The starting design is an antibody Fv set against a mostly helical, acidic face of a carrier domain-containing protein from Flavobacteriales. Nothing here is measured: all structures and binding effects are computational predictions.

Target: MENQEEVYEKVYGIIADIAECDVKDLSPDTDLSNEMGVTSLMGLEVLVELERNFEVSLDEEILIKMTTPKDIVAILNEELAN

Starting design: VH: EVQLEQSGAELMKPGASVKISCKATGYTSKYRLIEWIKQRPGHSLEWIGEIWPDFGTTYYNEKVKGKVTFTADASSNTAYMQLSSLTSEDSAVYYCARTGKTENYWGQGTTLTVSS VL: DIELTQSPATLSVTPGDSVSLSCRASQSVNSVLHWYQQKSHESPRLLIKYASTSMSGIPSRFSGSGSGTDFTLSINSVETEDFGVYFCQQARSFPYTFGGGTKLDIK

Predicted starting complex, target first:
Amino acid sequence: MENQEEVYEKVYGIIADIAECDVKDLSPDTDLSNEMGVTSLMGLEVLVELERNFEVSLDEEILIKMTTPKDIVAILNEELAN
Amino acid sequence: EVQLEQSGAELMKPGASVKISCKATGYTSKYRLIEWIKQRPGHSLEWIGEIWPDFGTTYYNEKVKGKVTFTADASSNTAYMQLSSLTSEDSAVYYCARTGKTENYWGQGTTLTVSS
Amino acid sequence: DIELTQSPATLSVTPGDSVSLSCRASQSVNSVLHWYQQKSHESPRLLIKYASTSMSGIPSRFSGSGSGTDFTLSINSVETEDFGVYFCQQARSFPYTFGGGTKLDIK
């Protein structure tokens, strides 16, 4: 059972750890690149930790779709349903 | 500046268990991911796994399955690695670290000697 | 697991020489390949992240190149402080893995 609040908390924590920002500055619509300075290299770091923490397999091509935390959660929900 | 401070050297007998600690200081945010790495004398580095203390999630390298257990105390920013059923193959320097990410830092290492 | 093969195992040089250290991966790690220096009785120190990005404070004589499976660490005009062991690490896939190391010795 995927509690959406718990999914968001993990996603925020991973992003905040990698981007060295405060989870309080993150919201579902935060533009990670433009607002939090997430580079493409950091995006790959986020992807690796998402794969491990949610036990999913993610193609690198999804990096271009990972614009906001809401986008990431949507991707995760799709993968977890399979 | 993040610093990782590990517990001191251990001299143990085969079959015993040991718990190595790693305290993080200098973080301005919540407790962050911690990795563990083994280096036997004259050998390369072996990545043991990682723990996310706030989530409780762990990953263990298959090679150490059943040998190690990661725990953490998020309130004290301290991670722990327990090694069980010690053998001479467990004699090594053990590091806590953050290695596979943009930010990278290492503890000073904890030397474990297992001898009969 | 992704194996990293470093060559040569030992490299003996005189200060002032320029050298190249090789790291080859058993499968593609894209650019997620890091280079570390370890001196006697010290923790490893990260020199180059993501194949080619130098860490803050690392002398400009160190540079990295490569992607996919073949990677190179170059040291232009080796200094006495550079002697030690150099390791590569892939962090594209769990478990992360390290190469066997290249020892840089004074000739």
């Amino acid at each position: 059972m995927e509690n959406q609040e718990e999914v968001y908390e993990k996603v925020y924590g991973i992003i905040a750890d990698i981007a060295e920002c405060d989870v309080k500055d993150l919201s579902p619509d935060t533009d990670l690149s433009n607002e939090m300075g997430v580079t493409s290299l950091m995006g790959l770091e986020v992807l690796v930790e998402l794969e491990r923490n949610f036990e999913v397999s993610l193609d690198e091509e999804i990096l271009i779709k990972m614009t906001t935390p809401k986008d990431i959660v949507a991707i995760l929900n799709e993968e977890l349903a399979n | 500046e993040v610093q990782l401070e590990q517990s001191g050297a251990e001299l143990m007998k085969p079959g015993a268990s040991v718990k190595i600690s790693c305290k993080a200081t200098g973080y301005t945010s919540k407790y962050r991911l911690i990795e563990w790495i083994k280096q036997r004398p004259g050998h390369s580095l072996e990545w043991i796994g990682e723990i996310w203390p706030d989530f409780g999630t762990t990953y263990y390298n298959e090679k150490v399955k059943g040998k190690v257990t990661f725990t953490a105390d998020a309130s004290s920013n301290t991670a722990y690695m327990q090694l069980s059923s010690l053998t001479s193959e467990d004699s090594a320097v053990y590091y806590c670290a953050r290695t596979g990410k943009t930010e990278n830092y290492w503890g000073q290492g904890t030397t474990l000697t297992v001898s009969s | 697991d992704i194996e990293l093969t470093q060559s040569p195992a030992t490299l003996s040089v005189t200060p002032g020489d320029s050298v190249s250290l090789s790291c080859r991966a058993s499968q593609s790690v894209n650019s997620v390949l890091h280079w570390y220096q370890q001196k006697s009785h010290e923790s490893p120190r990260l020199l180059i992240k993501y194949a080619s990005t130098s860490m803050s404070g690392i002398p400009s004589r160190f540079s990295g190149s490569g992607s996919g499976t073949d990677f190179t660490l170059s040291i232009n005009s080796v200094e006495t402080e550079d002697f030690g062991v150099y390791f590569c690490q892939q962090a594209r896939s769990f478990p992360y893995t390290f190469g066997g190391g290249t020892k840089l010795d004074i000739k």

Numbering runs sequentially along each chain and follows no antibody scheme. Binder residues are marked VH or VL, and unmarked residues belong to the target.

In CDR-H2, VH W52 lies against I14, D17 and E49, while VH F55 covers K10 and G13. CDR-H3 supplies salt bridges, from VH R98 to D17 and from VH K101 to E49. VL Y50 rests on L41 and E45, and VL F94 on V48 and R52. Like charges also meet, with VH E50 near E49 and VH E103 near E20. Each design is made from, and compared with, the best one so far, called the parent sequence.

Carrying VH L33->E + VH T57->L, the Fv is predicted to be a far weaker binder than the parent sequence. In the parent, VH L33 in CDR-H1 grazes D17 and E49, and VH T57 in CDR-H2 hydrogen-bonds to N53. The mutant cannot be placed reliably on the target. Glutamate may be repelled by the acids, and leucine cannot keep the hydrogen bond, but this design does not separate the effects.

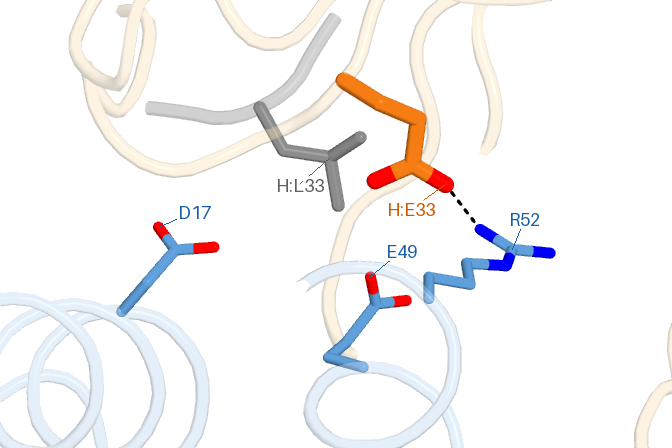
VH L33->E near D17, E49 and R52, with the old side chain gray, the new one orange and target residues blue. Throughout, dashed lines are the polar contacts of just the one model drawn; a bond that most other predictions lack is treated as absent in the text.

The next design carries VH T57->K alone and is predicted to underperform the parent sequence by a wide margin. Again no dependable binding geometry emerges. Although the target is acidic, positive charge does not help here. The short threonine may suit the hydrogen bond to N53 in a way that a long, flexible lysine cannot.

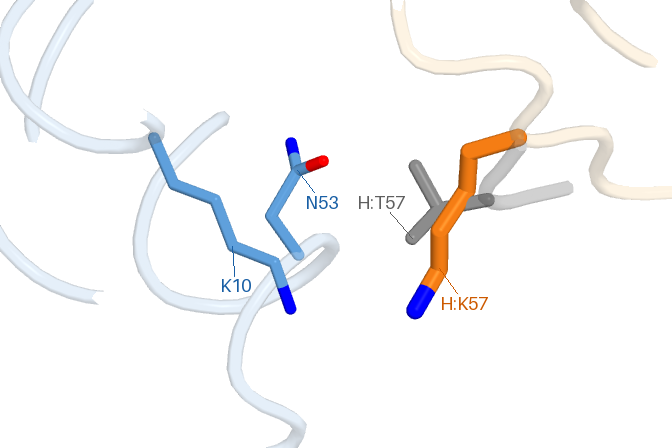
VH T57->K with target residues K10 and N53.

With VH F55->Y, modelled engagement with the target fades sharply. The phenylalanine lies on K10 and G13, where glycine's lack of a side chain lets a ring approach the helix closely. Tyrosine adds only a hydroxyl, yet the modelled complex becomes uncertain. The site may have little tolerance for extra bulk or polarity.

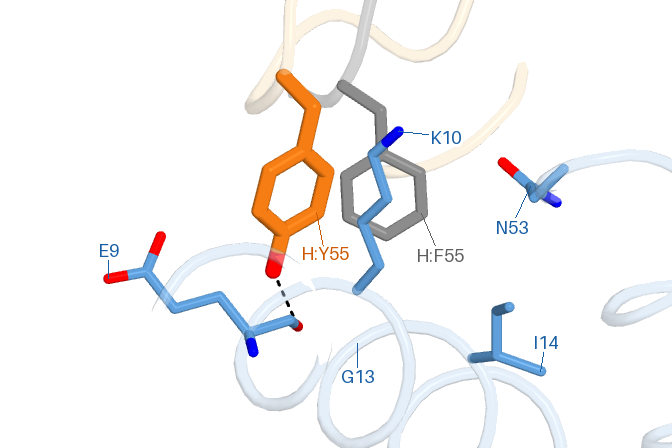
VH F55->Y among E9, K10, G13, I14 and N53.

When VL Y50->M goes into the binder, predicted affinity falls steeply. This CDR-L2 tyrosine lies across L41 and E45 and donates a hydrogen bond to E45. Methionine offers neither a flat ring nor a hydroxyl, which could explain the loss, although the mutant's placement is too uncertain to read contacts from.

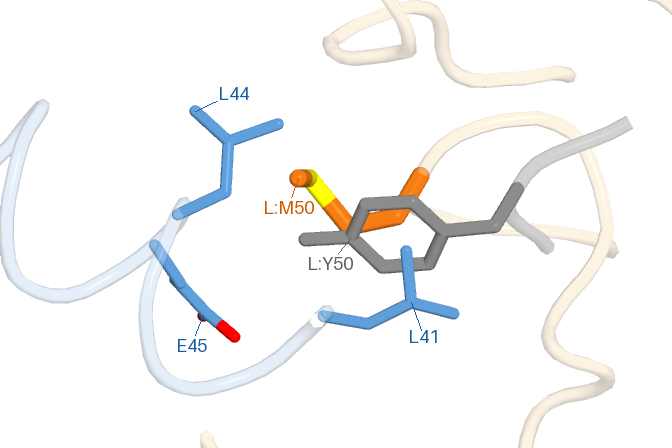
VL Y50->M beside L41, L44 and E45.

Computed binding by the VH L33->R + VL F94->V design surpasses that of the parent sequence. Where leucine only skimmed the surface, VH R33 forms salt bridges with D17 and E49 and a backbone hydrogen bond to D17, though it comes close to the positive R52. In CDR-L3, VL V94 keeps contact with R52 but gives up V48.

The Fv also shifts. VH K101 leaves E45 and E49, VH K30 pairs with D22, and new hydrogen bonds join VH R32 to the C21 backbone and VH Y59 to N53. Charge pairing by the arginine is a plausible source of the gain, but this design cannot assign credit. Both mutations are carried forward.

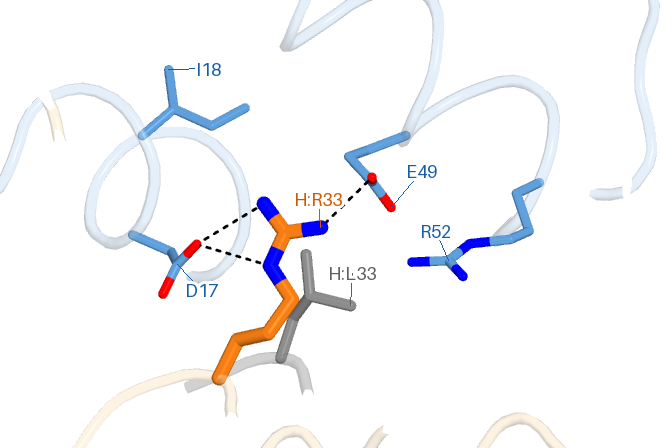
VH L33->R with D17, I18, E49 and R52.

VL V32->T, compared with the new parent sequence, is predicted to reduce affinity. Either side chain at this CDR-L1 position only brushes V48, so the contacts do not explain the drop. One possibility is that a hydroxyl is less welcome than a methyl beside that hydrophobic residue.

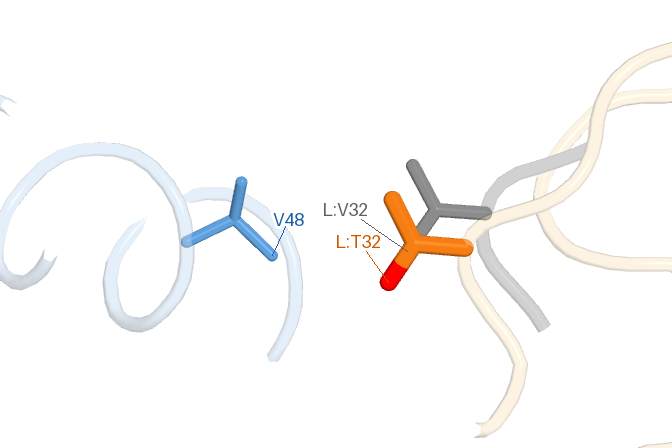
VL V32->T next to V48.

With VH E50->G, the Fv is expected to be a weaker binder than the parent sequence. This CDR-H2 glutamate sits near the like-charged E49, but in the parent it also forms a salt bridge with R52. Glycine removes both interactions. Elsewhere, VH K30 loses D22, VH F55 trades G13 for K10, and VH Y31 picks up G13 and V23. Relieving the repulsion apparently does not repay the lost salt bridges.

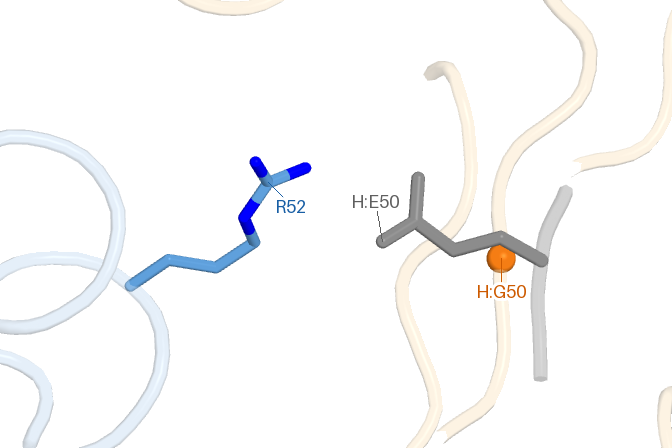
VH E50->G and target residue R52.

A design carrying VH R32->N underperforms the parent sequence in predicted binding. The CDR-H1 arginine lies along D17 and reaches the backbone of C21, in the loop after the helix. Asparagine hardly meets D17, and the bridge from VH K30 to D22 disappears. New contacts from VH F55 to K10 and from VH K101 to the A19 backbone do not compensate, suggesting that arginine's reach matters.

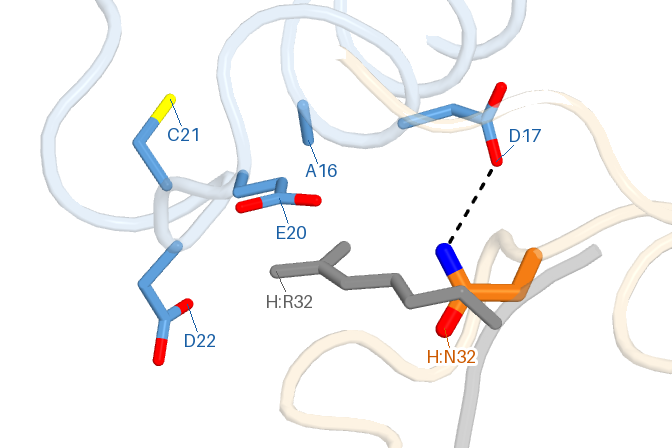
VH R32->N beside A16, D17, E20, C21 and D22.

The VL Y96->L design's engagement with the target is predicted to intensify. The CDR-L3 tyrosine hydrogen-bonds to R52, whereas leucine makes only a glancing contact. The gains appear on the other chain: VH F55 adds E9 and K10, and VH K101 leaves M42 and hydrogen-bonds to the A19 backbone. A smaller residue here may let VH seat better. The mutation joins the parent sequence.

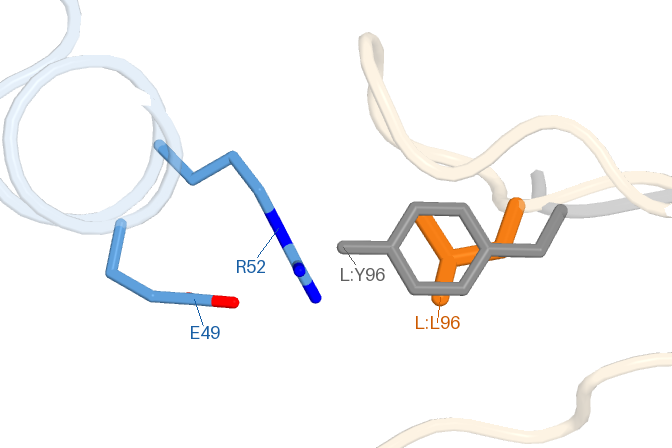
VL Y96->L near E49 and R52.

When VL A91->M is introduced, predicted affinity falls. This CDR-L3 alanine sits at the fringe of V48 and R52. Methionine extends to E49 as well, but all of these contacts stay faint, and VH K101 regains M42. The longer hydrophobic chain seems to find no pocket among these charged neighbours.

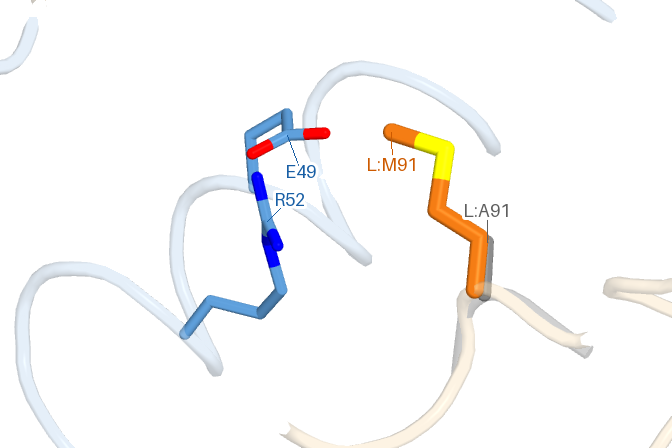
VL A91->M with E49 and R52.

Computed binding by the VH R33->V + VH Y59->F design trails far behind that of the parent sequence. Valine forfeits the salt bridges to D17 and E49. Phenylalanine, lacking the hydroxyl, loses the hydrogen bond to N53 and leans on R52 instead. VH R32 gains a bridge to D17, while VH K101 lets go of A19. Both mutations remove polar contacts, and either could drive the decline.

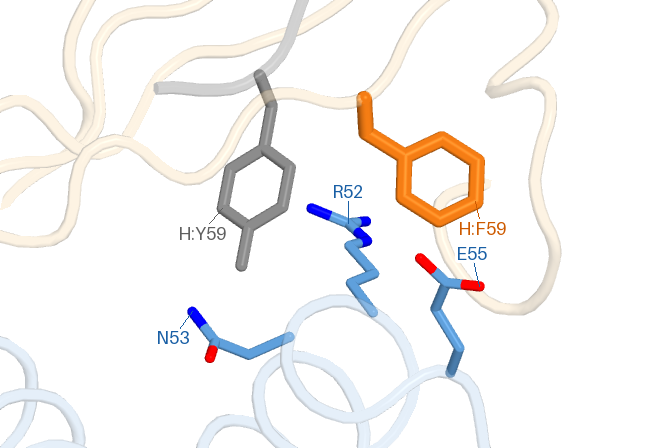
VH Y59->F beside R52, N53 and E55.

VL V94->F, compared with the parent sequence, is predicted to enhance affinity. This restores the starting residue. Both side chains rest against R52, but with the ring present, the backbone of VL A91 also hydrogen-bonds to that arginine. The broader surface may hold R52 in a better position. This suggests that VH L33->R drove the earlier joint gain, although VL position 96 has changed since. The reversion is kept.

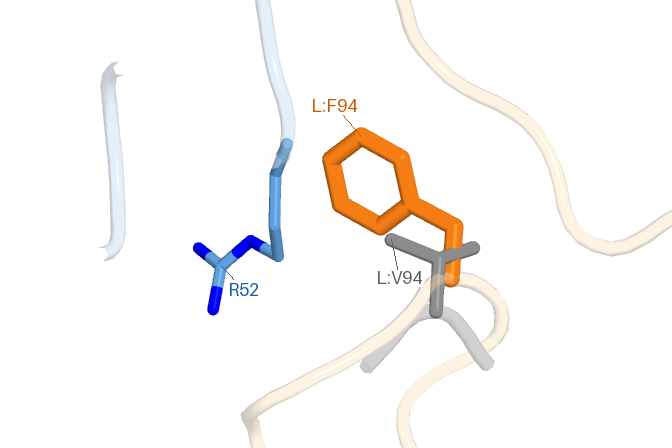
VL V94->F against target residue R52.

Carrying VH R98->N + VH G100->S, the Fv is predicted to be a weaker binder than the updated parent sequence. VH R98 engages D17 through a salt bridge and a hydrogen bond to its backbone, while VH G100 just reaches E20. Both replacements hydrogen-bond to D17, but neither is charged. VH K101 also loses its hydrogen bonds to A19 and E20. Added contacts from VH S29 to D22 and from VH Y105 to E20 appear insufficient to offset these losses.

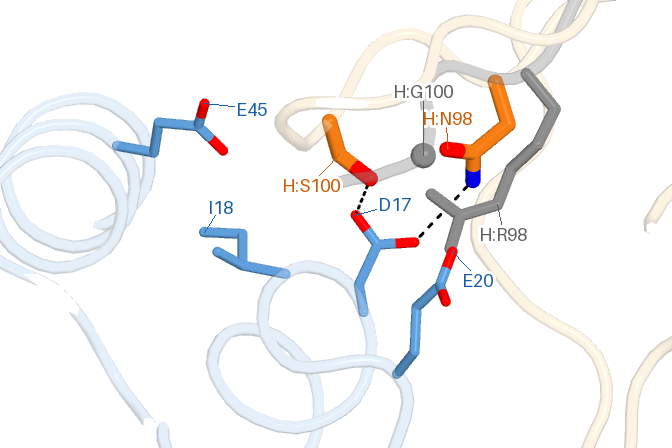
VH R98->N + VH G100->S with D17, I18, E20 and E45.

The design carrying VH W52->R is predicted to underperform the parent sequence severely. Tryptophan spreads over I14, D17 and E49. Arginine makes salt bridges with both acids but gives up I14, while VH Y59 loses N53 and VH R98 loses the D17 backbone. Since VH R33 already pairs with these acids, more charge probably adds less than the large ring's packing provides.

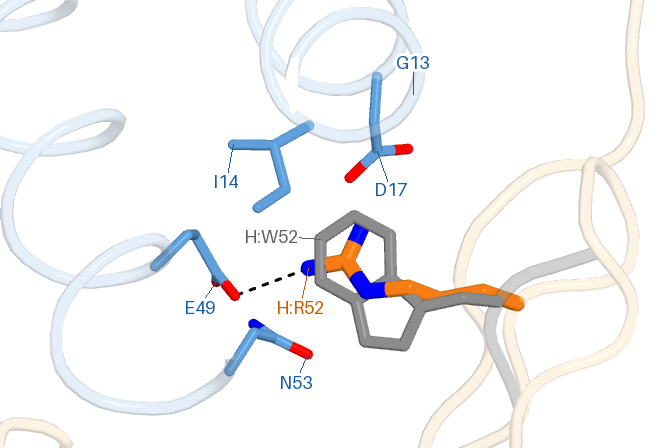
VH W52->R among G13, I14, D17, E49 and N53.

With VH F55->W + VL A91->M, predicted engagement fades a great deal. Tryptophan retains E9, K10 and G13 but misses I14, which phenylalanine now contacts. The backbone hydrogen bond from VL position 91 to R52 survives. Methionine was unfavourable alone in an earlier parent, so the larger ring cannot take all the blame, and the small contact change leaves the size of the loss unexplained.

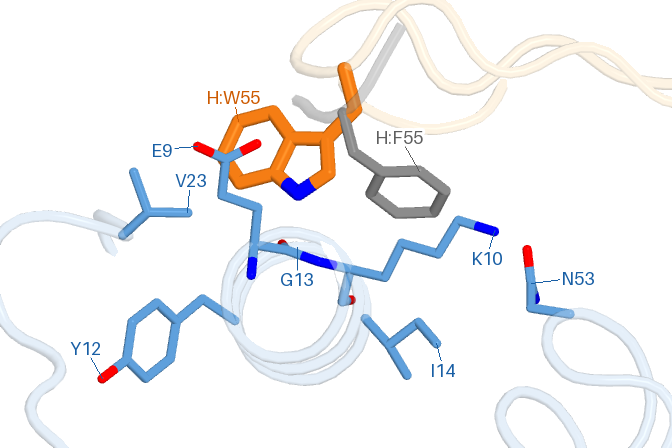
VH F55->W with nearby target residues including E9, K10, G13 and I14.

When VH R32->I goes in, expected affinity drops sharply. Arginine lies against A16 and D17 and hydrogen-bonds to the C21 backbone, whereas isoleucine keeps no lasting contact with the target. VH F55 also loses I14, and VL T53 loses L41. As with asparagine, the shorter side chain seems unable to span the gap to the loop.

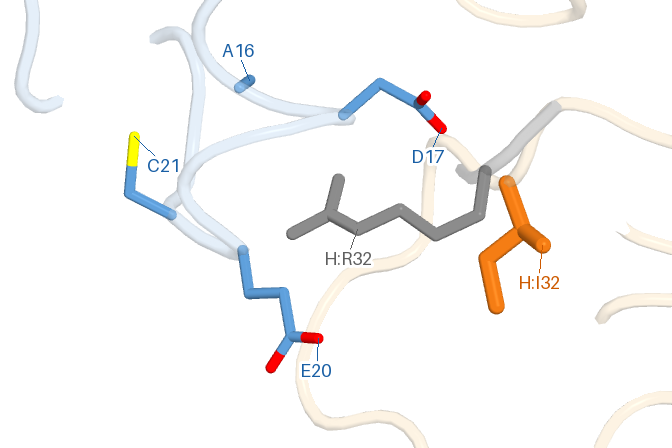
VH R32->I near A16, D17, E20 and C21.

Modelled binding by the VH R33->G design falls far short of the parent sequence's. Glycine removes the side chain that bridges D17 and E49, and the Fv no longer settles into a trustworthy position. This single mutation is the most direct evidence that the interface depends on that arginine, though added loop flexibility may contribute.

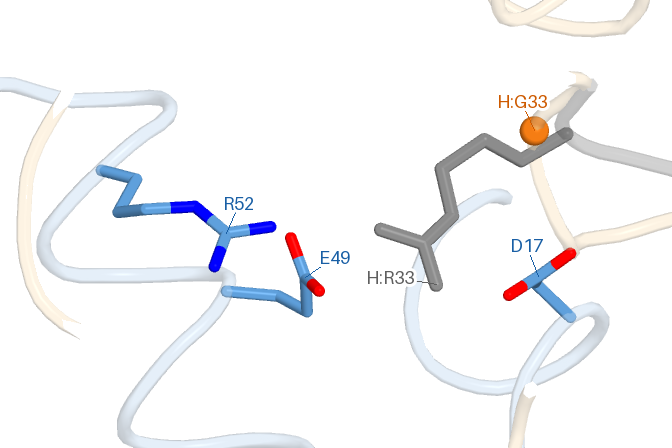
VH R33->G, laid onto the earlier design's pose, with D17, E49 and R52.

VL Y50->S, compared with the parent sequence, is predicted to reduce affinity greatly. Tyrosine now covers L41, L44 and E45, while serine scarcely reaches L41 and E45. VL R92 gains a salt bridge to E51, but VH R98 loses its hydrogen bond to the D17 backbone. Together with the methionine result, this suggests that neither a hydroxyl nor a flexible hydrophobic chain can replace the ring.

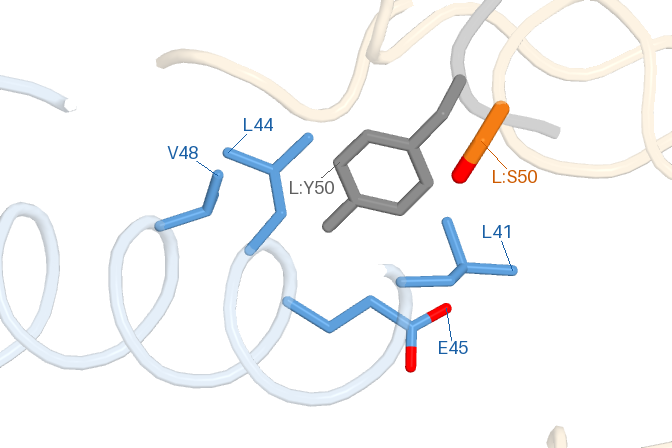
VL Y50->S beside L41, L44, E45 and V48.

The best design overall is the one produced by restoring VL F94. It differs from the start only by VH L33->R + VL Y96->L, is predicted to bind far better, and has a confidently modelled interface.

Final design: VH: EVQLEQSGAELMKPGASVKISCKATGYTSKYRRIEWIKQRPGHSLEWIGEIWPDFGTTYYNEKVKGKVTFTADASSNTAYMQLSSLTSEDSAVYYCARTGKTENYWGQGTTLTVSS VL: DIELTQSPATLSVTPGDSVSLSCRASQSVNSVLHWYQQKSHESPRLLIKYASTSMSGIPSRFSGSGSGTDFTLSINSVETEDFGVYFCQQARSFPLTFGGGTKLDIK

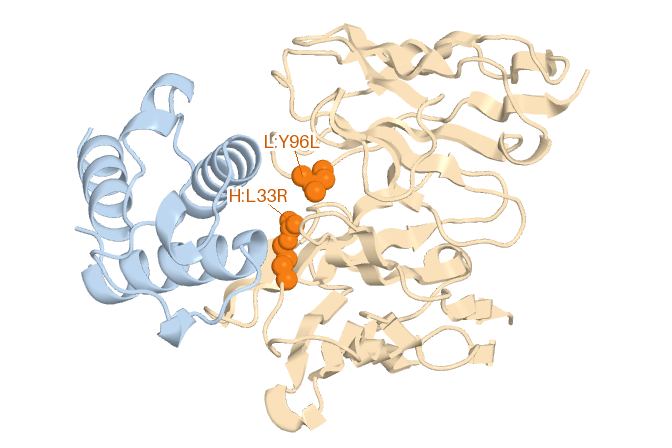
The whole final complex, with the target pale blue, the binder pale orange and the side chains from VH L33->R + VL Y96->L as orange spheres.

For this target, the predictions favor long, positive side chains placed around D17 and E49. VH R33 bridges both acids, VH R98 holds D17 by side chain and backbone, and VH R32 and VH K101 reach the stretch from A19 to C21. VL K49 pairs with E45.

They also favor aromatic rings lying on the helices: VH W52 over I14, D17 and E49, VH F55 over G13 and its neighbours, VL Y50 over L41, L44 and E45, and VL F94 against R52. Elsewhere near R52, smaller residues do better, with leucine preferred to tyrosine at VL 96 and alanine to methionine at VL 91. Near N53, the favored design keeps VH T57 and the hydrogen-bonding VH Y59, and beside V48 it keeps the nonpolar VL V32.

The changes to avoid, on these predictions, are shortening the CDR-H1 arginines, replacing the packing rings, enlarging VH F55, and cutting VH E50 back to glycine merely because it lies near another acid. Added positive charge is favored at VH 33, where it replaces a marginal contact, but not at VH 52 or VH 57, where it displaces packing or a hydrogen bond.